The target is xanthine phosphoribosyltransferase.

Target sequence: MKALEEKILKDGEVIGTEIVKVDGFINHRIDVKFMDEMGCEFARLFKDAKPNKILTVEASGIAIAVSSSRCFGYIPVVFAKKAAPNTMTEGAYEAEARSFTKGTVSILHVSKKHLEKGDRVLILDDFLAHGEAGLALCDIVEQAGAQVVGLGAAIEKTYQGGAERLRARGITVKSLAAIAKIEDGKVTFGESV

Starting minibinder: QRRVFTIKELVRMLNVLHYVYSRIYLILRRYERRGGDEATLKTLKEAMKLINEAEKFVLKLMQ

All structures and changes in binding described here were predicted by a computational model, not measured.

## Variant 1: E55Q

The first swap removed a negative charge from the binder's helix 2. The starting design had no reliable placement on the target, so E55 had no contacts to assign. E55Q was predicted to be harmless but no help. The variant could not be placed either, and the starting design remained the baseline, the best design so far.

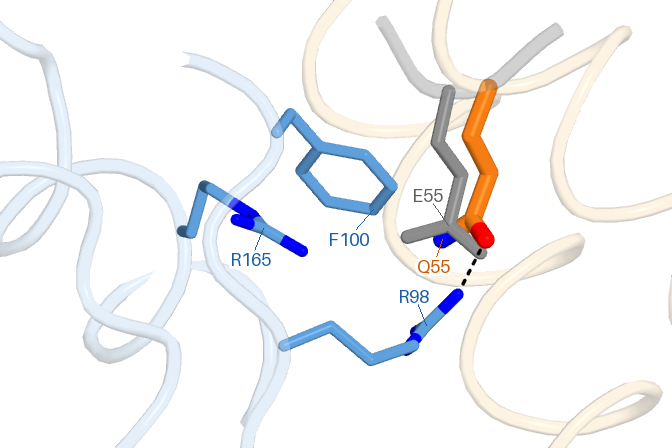
E55Q near target R98, F100 and R165, with the old side chain in gray, the new one in orange and target residues in blue. Throughout, dashed lines are the polar contacts of just the one model drawn; the text goes by what most predictions agree on, which may be fewer bonds.

## Variant 2: Y25F

Y25F took the hydroxyl off a helix 1 tyrosine whose contacts were likewise unknown. Predicted affinity increased, and this became the baseline. The binder now had a well-defined position, with F25 against target E94, A95, E96 and I107. These strand residues offer backbone and side-chain carbons for a ring to rest on, and the hydroxyl may have been costly to bury there.

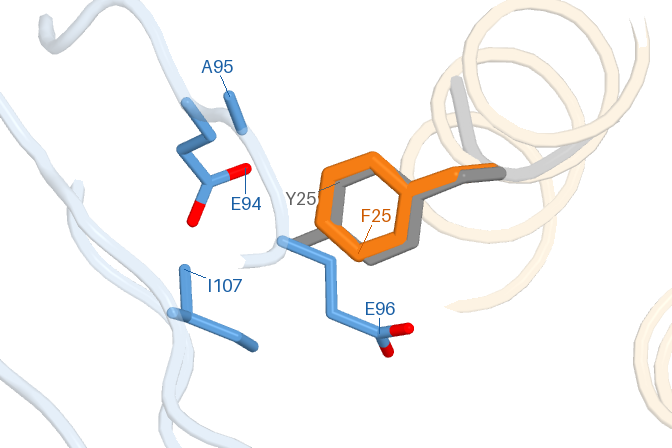
Y25F beside target E94, A95, E96 and I107.

## Variant 3: H18K

H18, on helix 1, touched target L135 and hydrogen-bonded to D139. Swapping it for lysine was predicted to be harmful, so histidine stayed. K18 kept the L135 contact but traded D139 for a salt bridge to target E132 and a hydrogen bond to the E96 backbone. It also came close to target R98, where repulsion may have outweighed those gains.

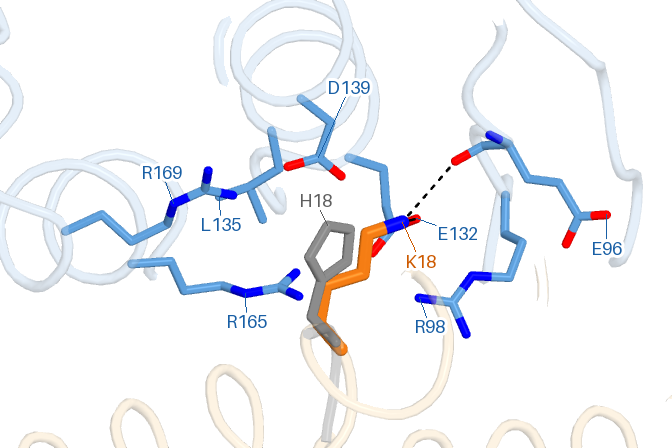
H18K among target E96, R98, E132, L135 and D139.

## Variant 4: N15W, L26N, E55W

On helix 1, N15 hydrogen-bonded to target R165 and L26 touched target Q143. On helix 2, E55 paired with target R98 and lay against F100. With N15W, L26N and E55W together, predicted affinity decreased sharply, and the baseline stood. The binder no longer had a dependable placement. Two bulky tryptophans may have crowded the interface, but no single swap can be blamed.

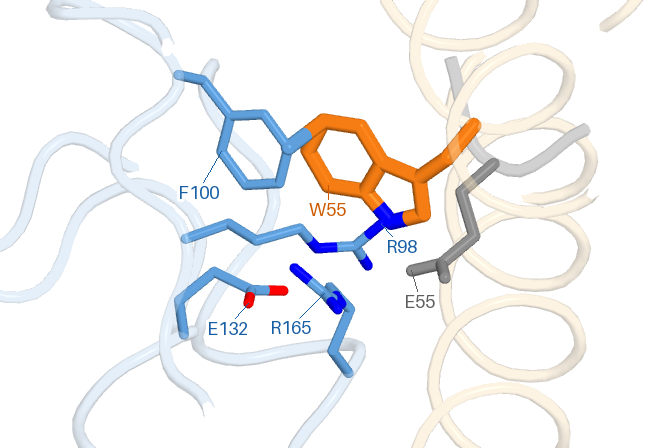
E55W with target R98, F100, E132 and R165.

## Variant 5: Y21R

Y21R replaced a helix 1 tyrosine that hydrogen-bonded to target E96 and leaned on E96 and R98. The swap was predicted to be helpful and was carried forward. R21 formed salt bridges with target E96 and E132, which probably more than paid for lying against the positive R98. Nearby, binder N52 settled against R98, while binder E55 lost its salt bridge to it.

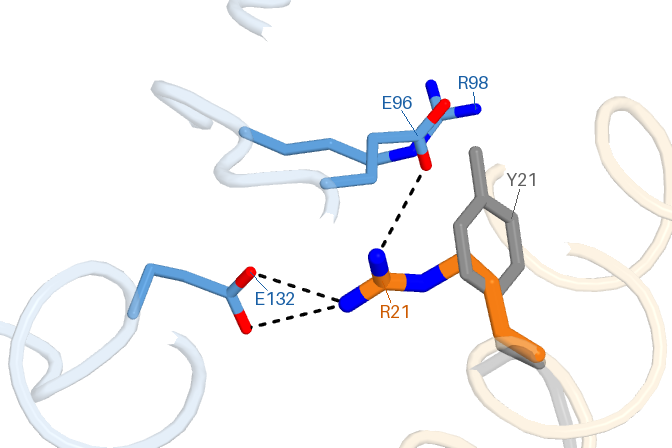
Y21R alongside target E96, R98 and E132.

## Variant 6: V11N, E55I, L59A

V11 on helix 1 touched target E164 and R165. E55 and L59 on helix 2 both met target F100, with E55 also near the like-charged E132. Combining V11N, E55I and L59A decreased predicted affinity, and none was kept.

N11 hydrogen-bonded to target E164, and I55 and A59 still reached F100, but binder R21 lost its salt bridge to E96. That loss, or the reduced nonpolar surface at binder positions 11 and 59, could explain the result.

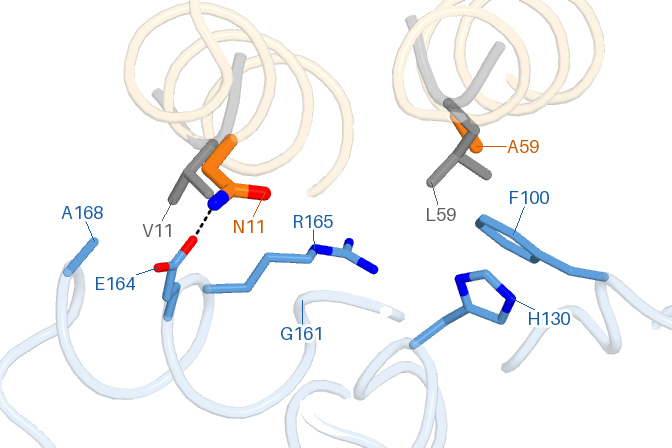
V11N and L59A with target F100, H130, E164 and R165.

## Variant 7: R21Y, F25Y, E55I

This variant restored both starting tyrosines and added E55I. In the baseline, R21 bridged target E96 and E132, F25 covered the patch around target A95, and E55 touched target F100. The set was predicted to be very harmful and was dropped. No trustworthy binding position remained, as might be expected from undoing both earlier gains, though the share due to E55I is unknown.

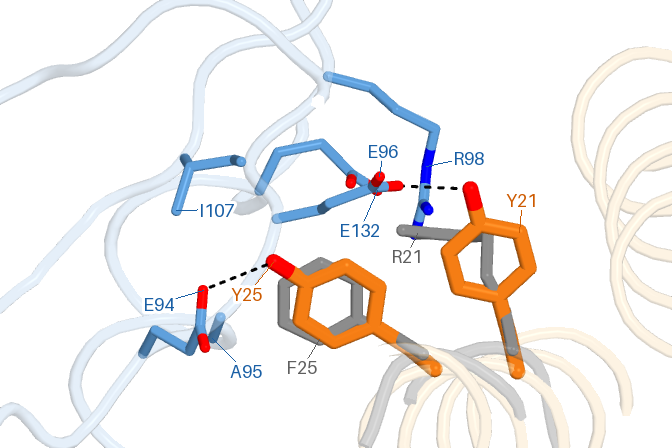
F25Y and R21Y near target E94, A95, E96, I107 and E132.

## Variant 8: F25W

F25W enlarged the ring lying on target E94, A95, E96 and I107. Predicted affinity decreased, leaving phenylalanine in place. Tryptophan touched the same residues and even hydrogen-bonded to E96, but binder L26, E32 and E55 lost contact with target Q143, M88 and F100, respectively. The larger ring may have shifted how the whole binder sat.

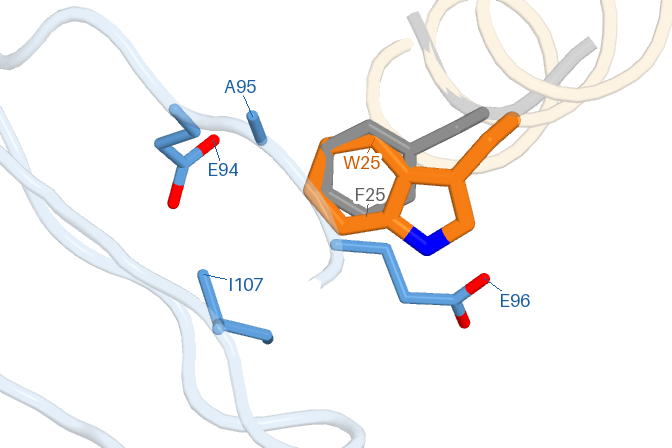
F25W against target E94, A95, E96 and I107.

## Variant 9: L26N, R29D, N52D

L26 touched target Q143. R29, also on helix 1, formed a salt bridge with target E94, lay against M88 and hydrogen-bonded to the P85 and T87 backbone. N52 on helix 2 hydrogen-bonded to target R98. L26N, R29D and N52D brought a large decrease in predicted affinity and were discarded.

The variant could not be placed with confidence. R29D is a plausible culprit, since it reversed a charge facing target E94, but it was not tested alone.

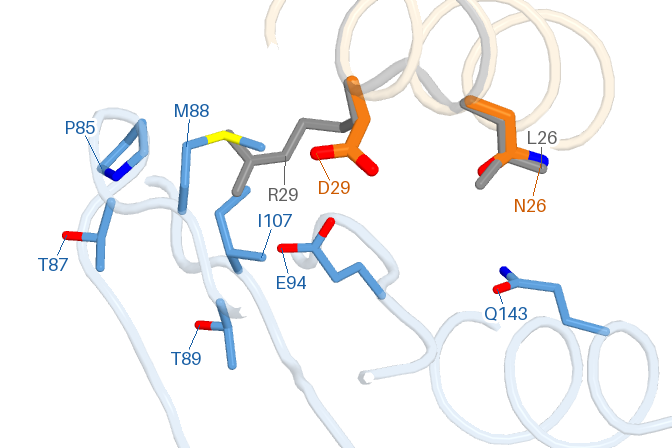
R29D and L26N, overlaid on the earlier design's pose, with target P85, T87, M88, E94 and Q143.

## Variant 10: N52F

N52F exchanged the amide that hydrogen-bonded to target R98 for an aromatic ring. This was predicted to be helpful and joined the baseline. F52 spread across target R98, S99 and F100, and the broader contact was probably worth more than the hydrogen bond. Meanwhile, target R165 left binder V11 and N15 and paired with binder E55.

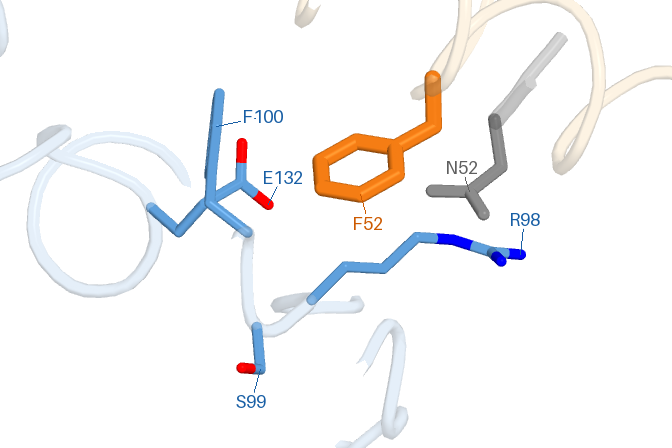
N52F next to target R98, S99 and F100.

## Variant 11: R29M, K45R, F52R

R29 held target E94 and the loop around M88, K45 on helix 2 had no consistent partner, and F52 covered target R98 through F100. R29M, K45R and F52R were predicted to be harmful together, so the baseline was unchanged.

M29 retained only target M88, and R45 just grazed target N86. R52 gained a salt bridge to target E96 but left S99 and F100. The new charge pair apparently could not make up for what was given up.

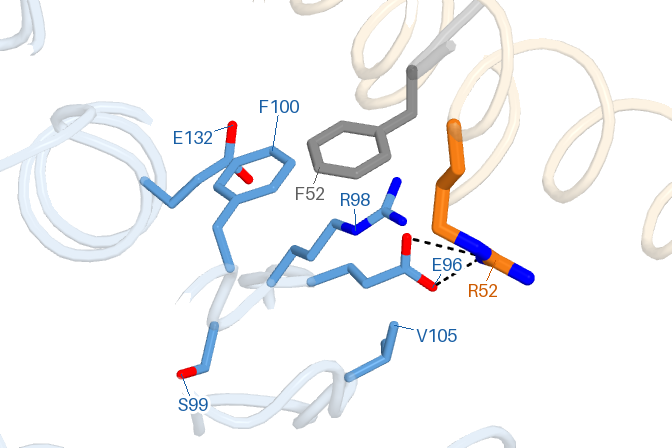
F52R among target E96, R98, S99, F100 and V105.

## Variant 12: H18M

In this baseline, H18 touched only target L135. Swapping in methionine left predicted affinity about the same, and histidine was retained. M18 contacted target E132 as well as L135, while other contacts reshuffled around R165. Unlike lysine, methionine brings no charge toward target R98, which may be why it was tolerated.

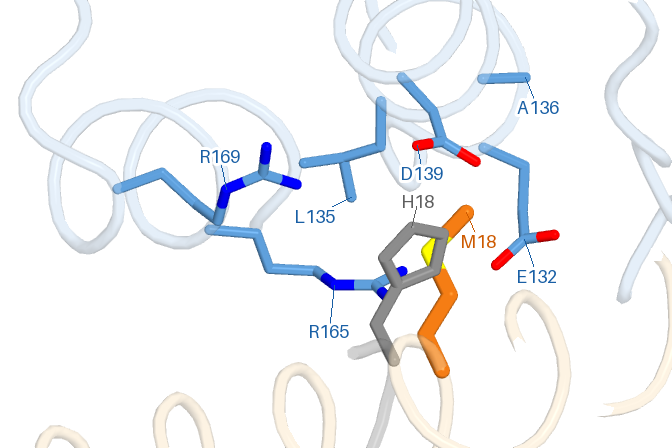
H18M with target E132, L135, D139 and R165.

## Variant 13: L59M

L59M put a longer, more flexible side chain where leucine met target F100. An increase in predicted affinity made this the baseline. M59 kept F100 and also reached target H130, suggesting that the extra length filled the site better. Binder R29 and E55 also picked up contacts with target I107 and F100, respectively.

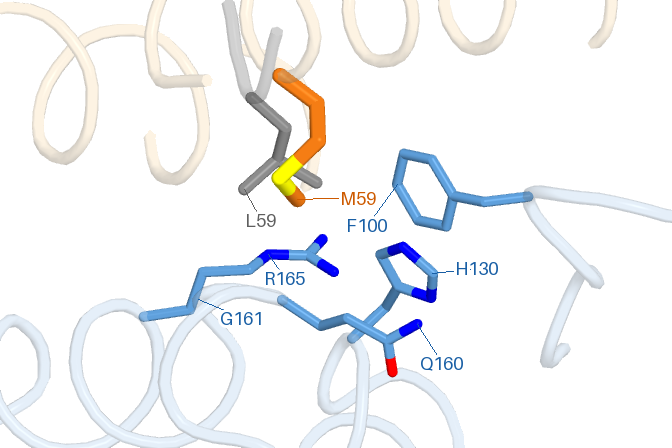
L59M near target F100, H130 and G161.

## Variant 14: F25N

F25N replaced the ring on target E94, A95, E96 and I107 with a small polar amide. Predicted affinity decreased steeply, and F25 stayed. N25 only brushed A95, E96 and I107, and binder E32 and F52 lost contact with target M88 and S99, respectively. Asparagine was probably too small and too polar to cover this patch.

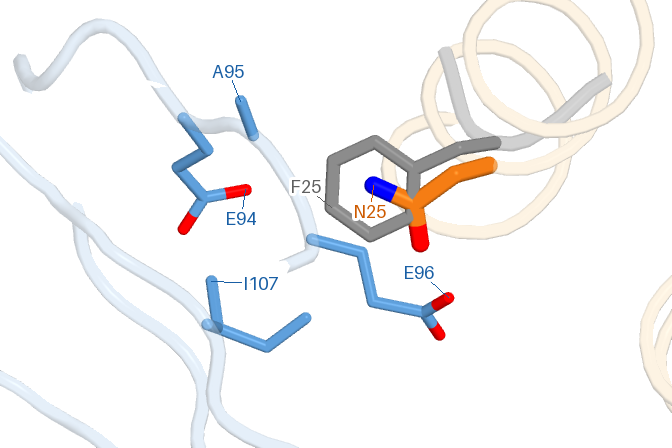
F25N beside target E94, A95, E96 and I107.

## Variant 15: L14Q, H18M, R33I

Along helix 1, L14 touched target R165, H18 touched target L135, and R33 lay against target M88 while pairing with E94. The combination of L14Q, H18M and R33I was predicted to be very harmful and was not kept.

Q14, M18 and I33 preserved the packing contacts, but the salt bridge from position 33 was gone. Since H18M alone had been predicted to be harmless on the previous baseline, suspicion falls on R33I, the added polarity of L14Q, or both.

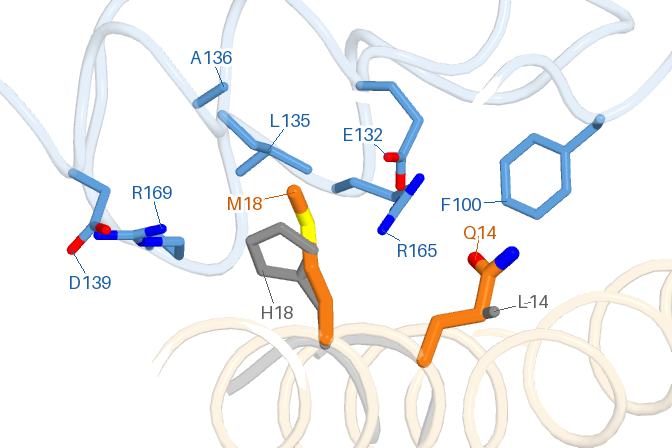
H18M and L14Q with target E132, L135, D139 and R165.

## Variant 16: V20L, K49D, E55Q

V20 on helix 1 had no regular target contact, and K49 on helix 2 skimmed target R98. E55 touched target F100 and paired with R165, but sat near the negative E132. With V20L, K49D and E55Q, predicted affinity increased, and all three were carried forward.

D49 formed a salt bridge with target R98, Q55 kept F100 without repelling E132, and L20 stayed off the interface. Binder H18 also regained its hydrogen bond to target D139. Better charge matching is a likely explanation, although the contributions cannot be separated.

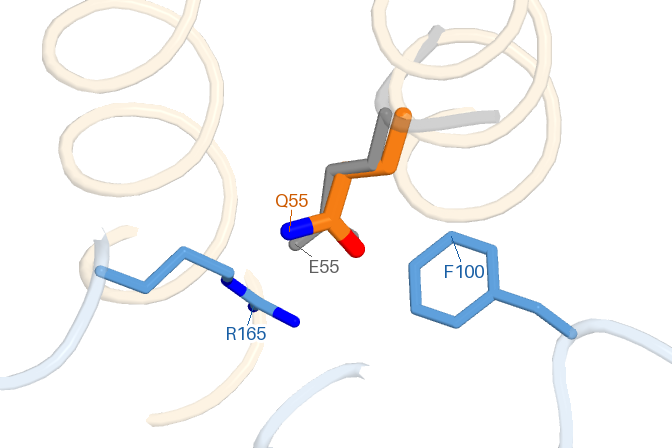
E55Q alongside target F100 and R165.

## Variant 17: I27A, E32M, M62Y

On helix 1, I27 made no lasting target contact and E32 rested on target M88. Near the end of helix 2, M62 only just reached target G161. I27A, E32M and M62Y were predicted to be helpful as a group and entered the baseline.

M32 gave target M88 a nonpolar neighbor, Y62 lay more fully against target G161, and A27 found no partner. Glycine leaves backbone exposed for a flat ring to cover, so either contact could have helped, but neither was isolated.

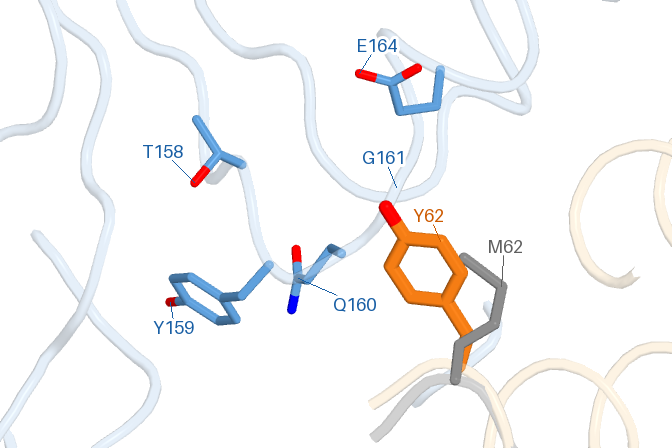
M62Y near target Y159, Q160, G161 and E164.

## Variant 18: H18V, F25R, M48Q

H18 engaged target L135 and D139, F25 occupied its strand patch, and M48 on helix 2 lightly touched target E96 and R98. Together, H18V, F25R and M48Q greatly decreased predicted affinity, and the baseline held. The binder lost any clear placement. Removal of the F25 ring fits the earlier results at that position, though the other swaps may have contributed.

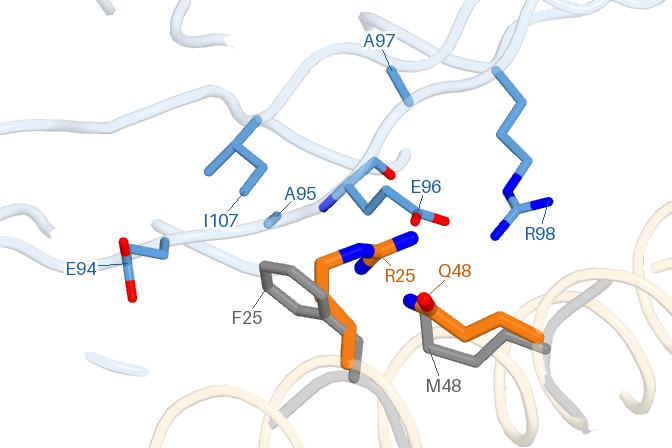
F25R and M48Q, overlaid on the earlier design's pose, with target E94, A95, E96, R98 and I107.

## What the predictions favor

Variant 17 was the best design overall, with a confidently modelled interface and far higher predicted affinity than the start. It carried V20L, Y21R, Y25F, I27A, E32M, K49D, N52F, E55Q, L59M and M62Y.

Final sequence: QRRVFTIKELVRMLNVLHYLRSRIFLALRRYMRRGGDEATLKTLKEAMDLIFEAQKFVMKLYQ

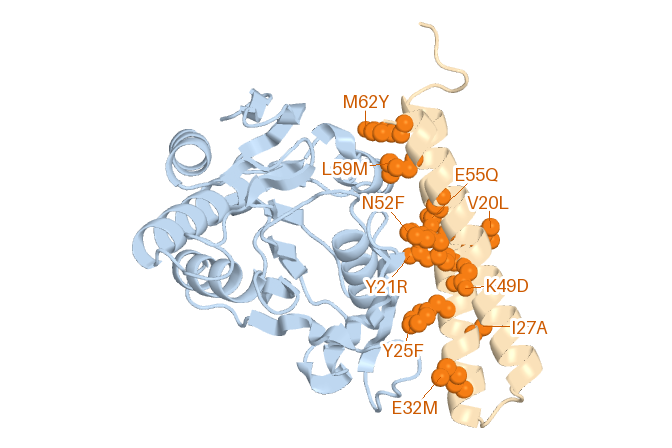
The final complex, with the target in pale blue, the binder in pale orange and side chains that differ from the start as orange spheres.

On helix 1, the predictions favor phenylalanine at binder position 25, lying on target E94, A95, E96 and I107. Tyrosine, tryptophan and asparagine each did worse. Around that ring, they favor arginines facing the target's acids: R21 for E96 and E132, and R29 and R33 for E94 and the M88 loop, although the last two were changed only in combinations. Binder position 18 accepts histidine or methionine against target L135.

On helix 2, they favor nonpolar coverage around target F100, with phenylalanine at binder position 52 and methionine at 59. With less certainty, because the swaps came in groups, they support an acid at 49 facing target R98, a neutral residue at 55, a ring at 62 over target G161 and, back on helix 1, methionine at 32 beside target M88.

The changes to avoid are a polar or oversized residue at binder position 25, lysine at 18, and probably any loss of the arginines at 21, 29 and 33. A new hydrogen bond or salt bridge is not enough reason to keep a swap: several variants gained one, gave up existing contacts and ended with lower predicted affinity.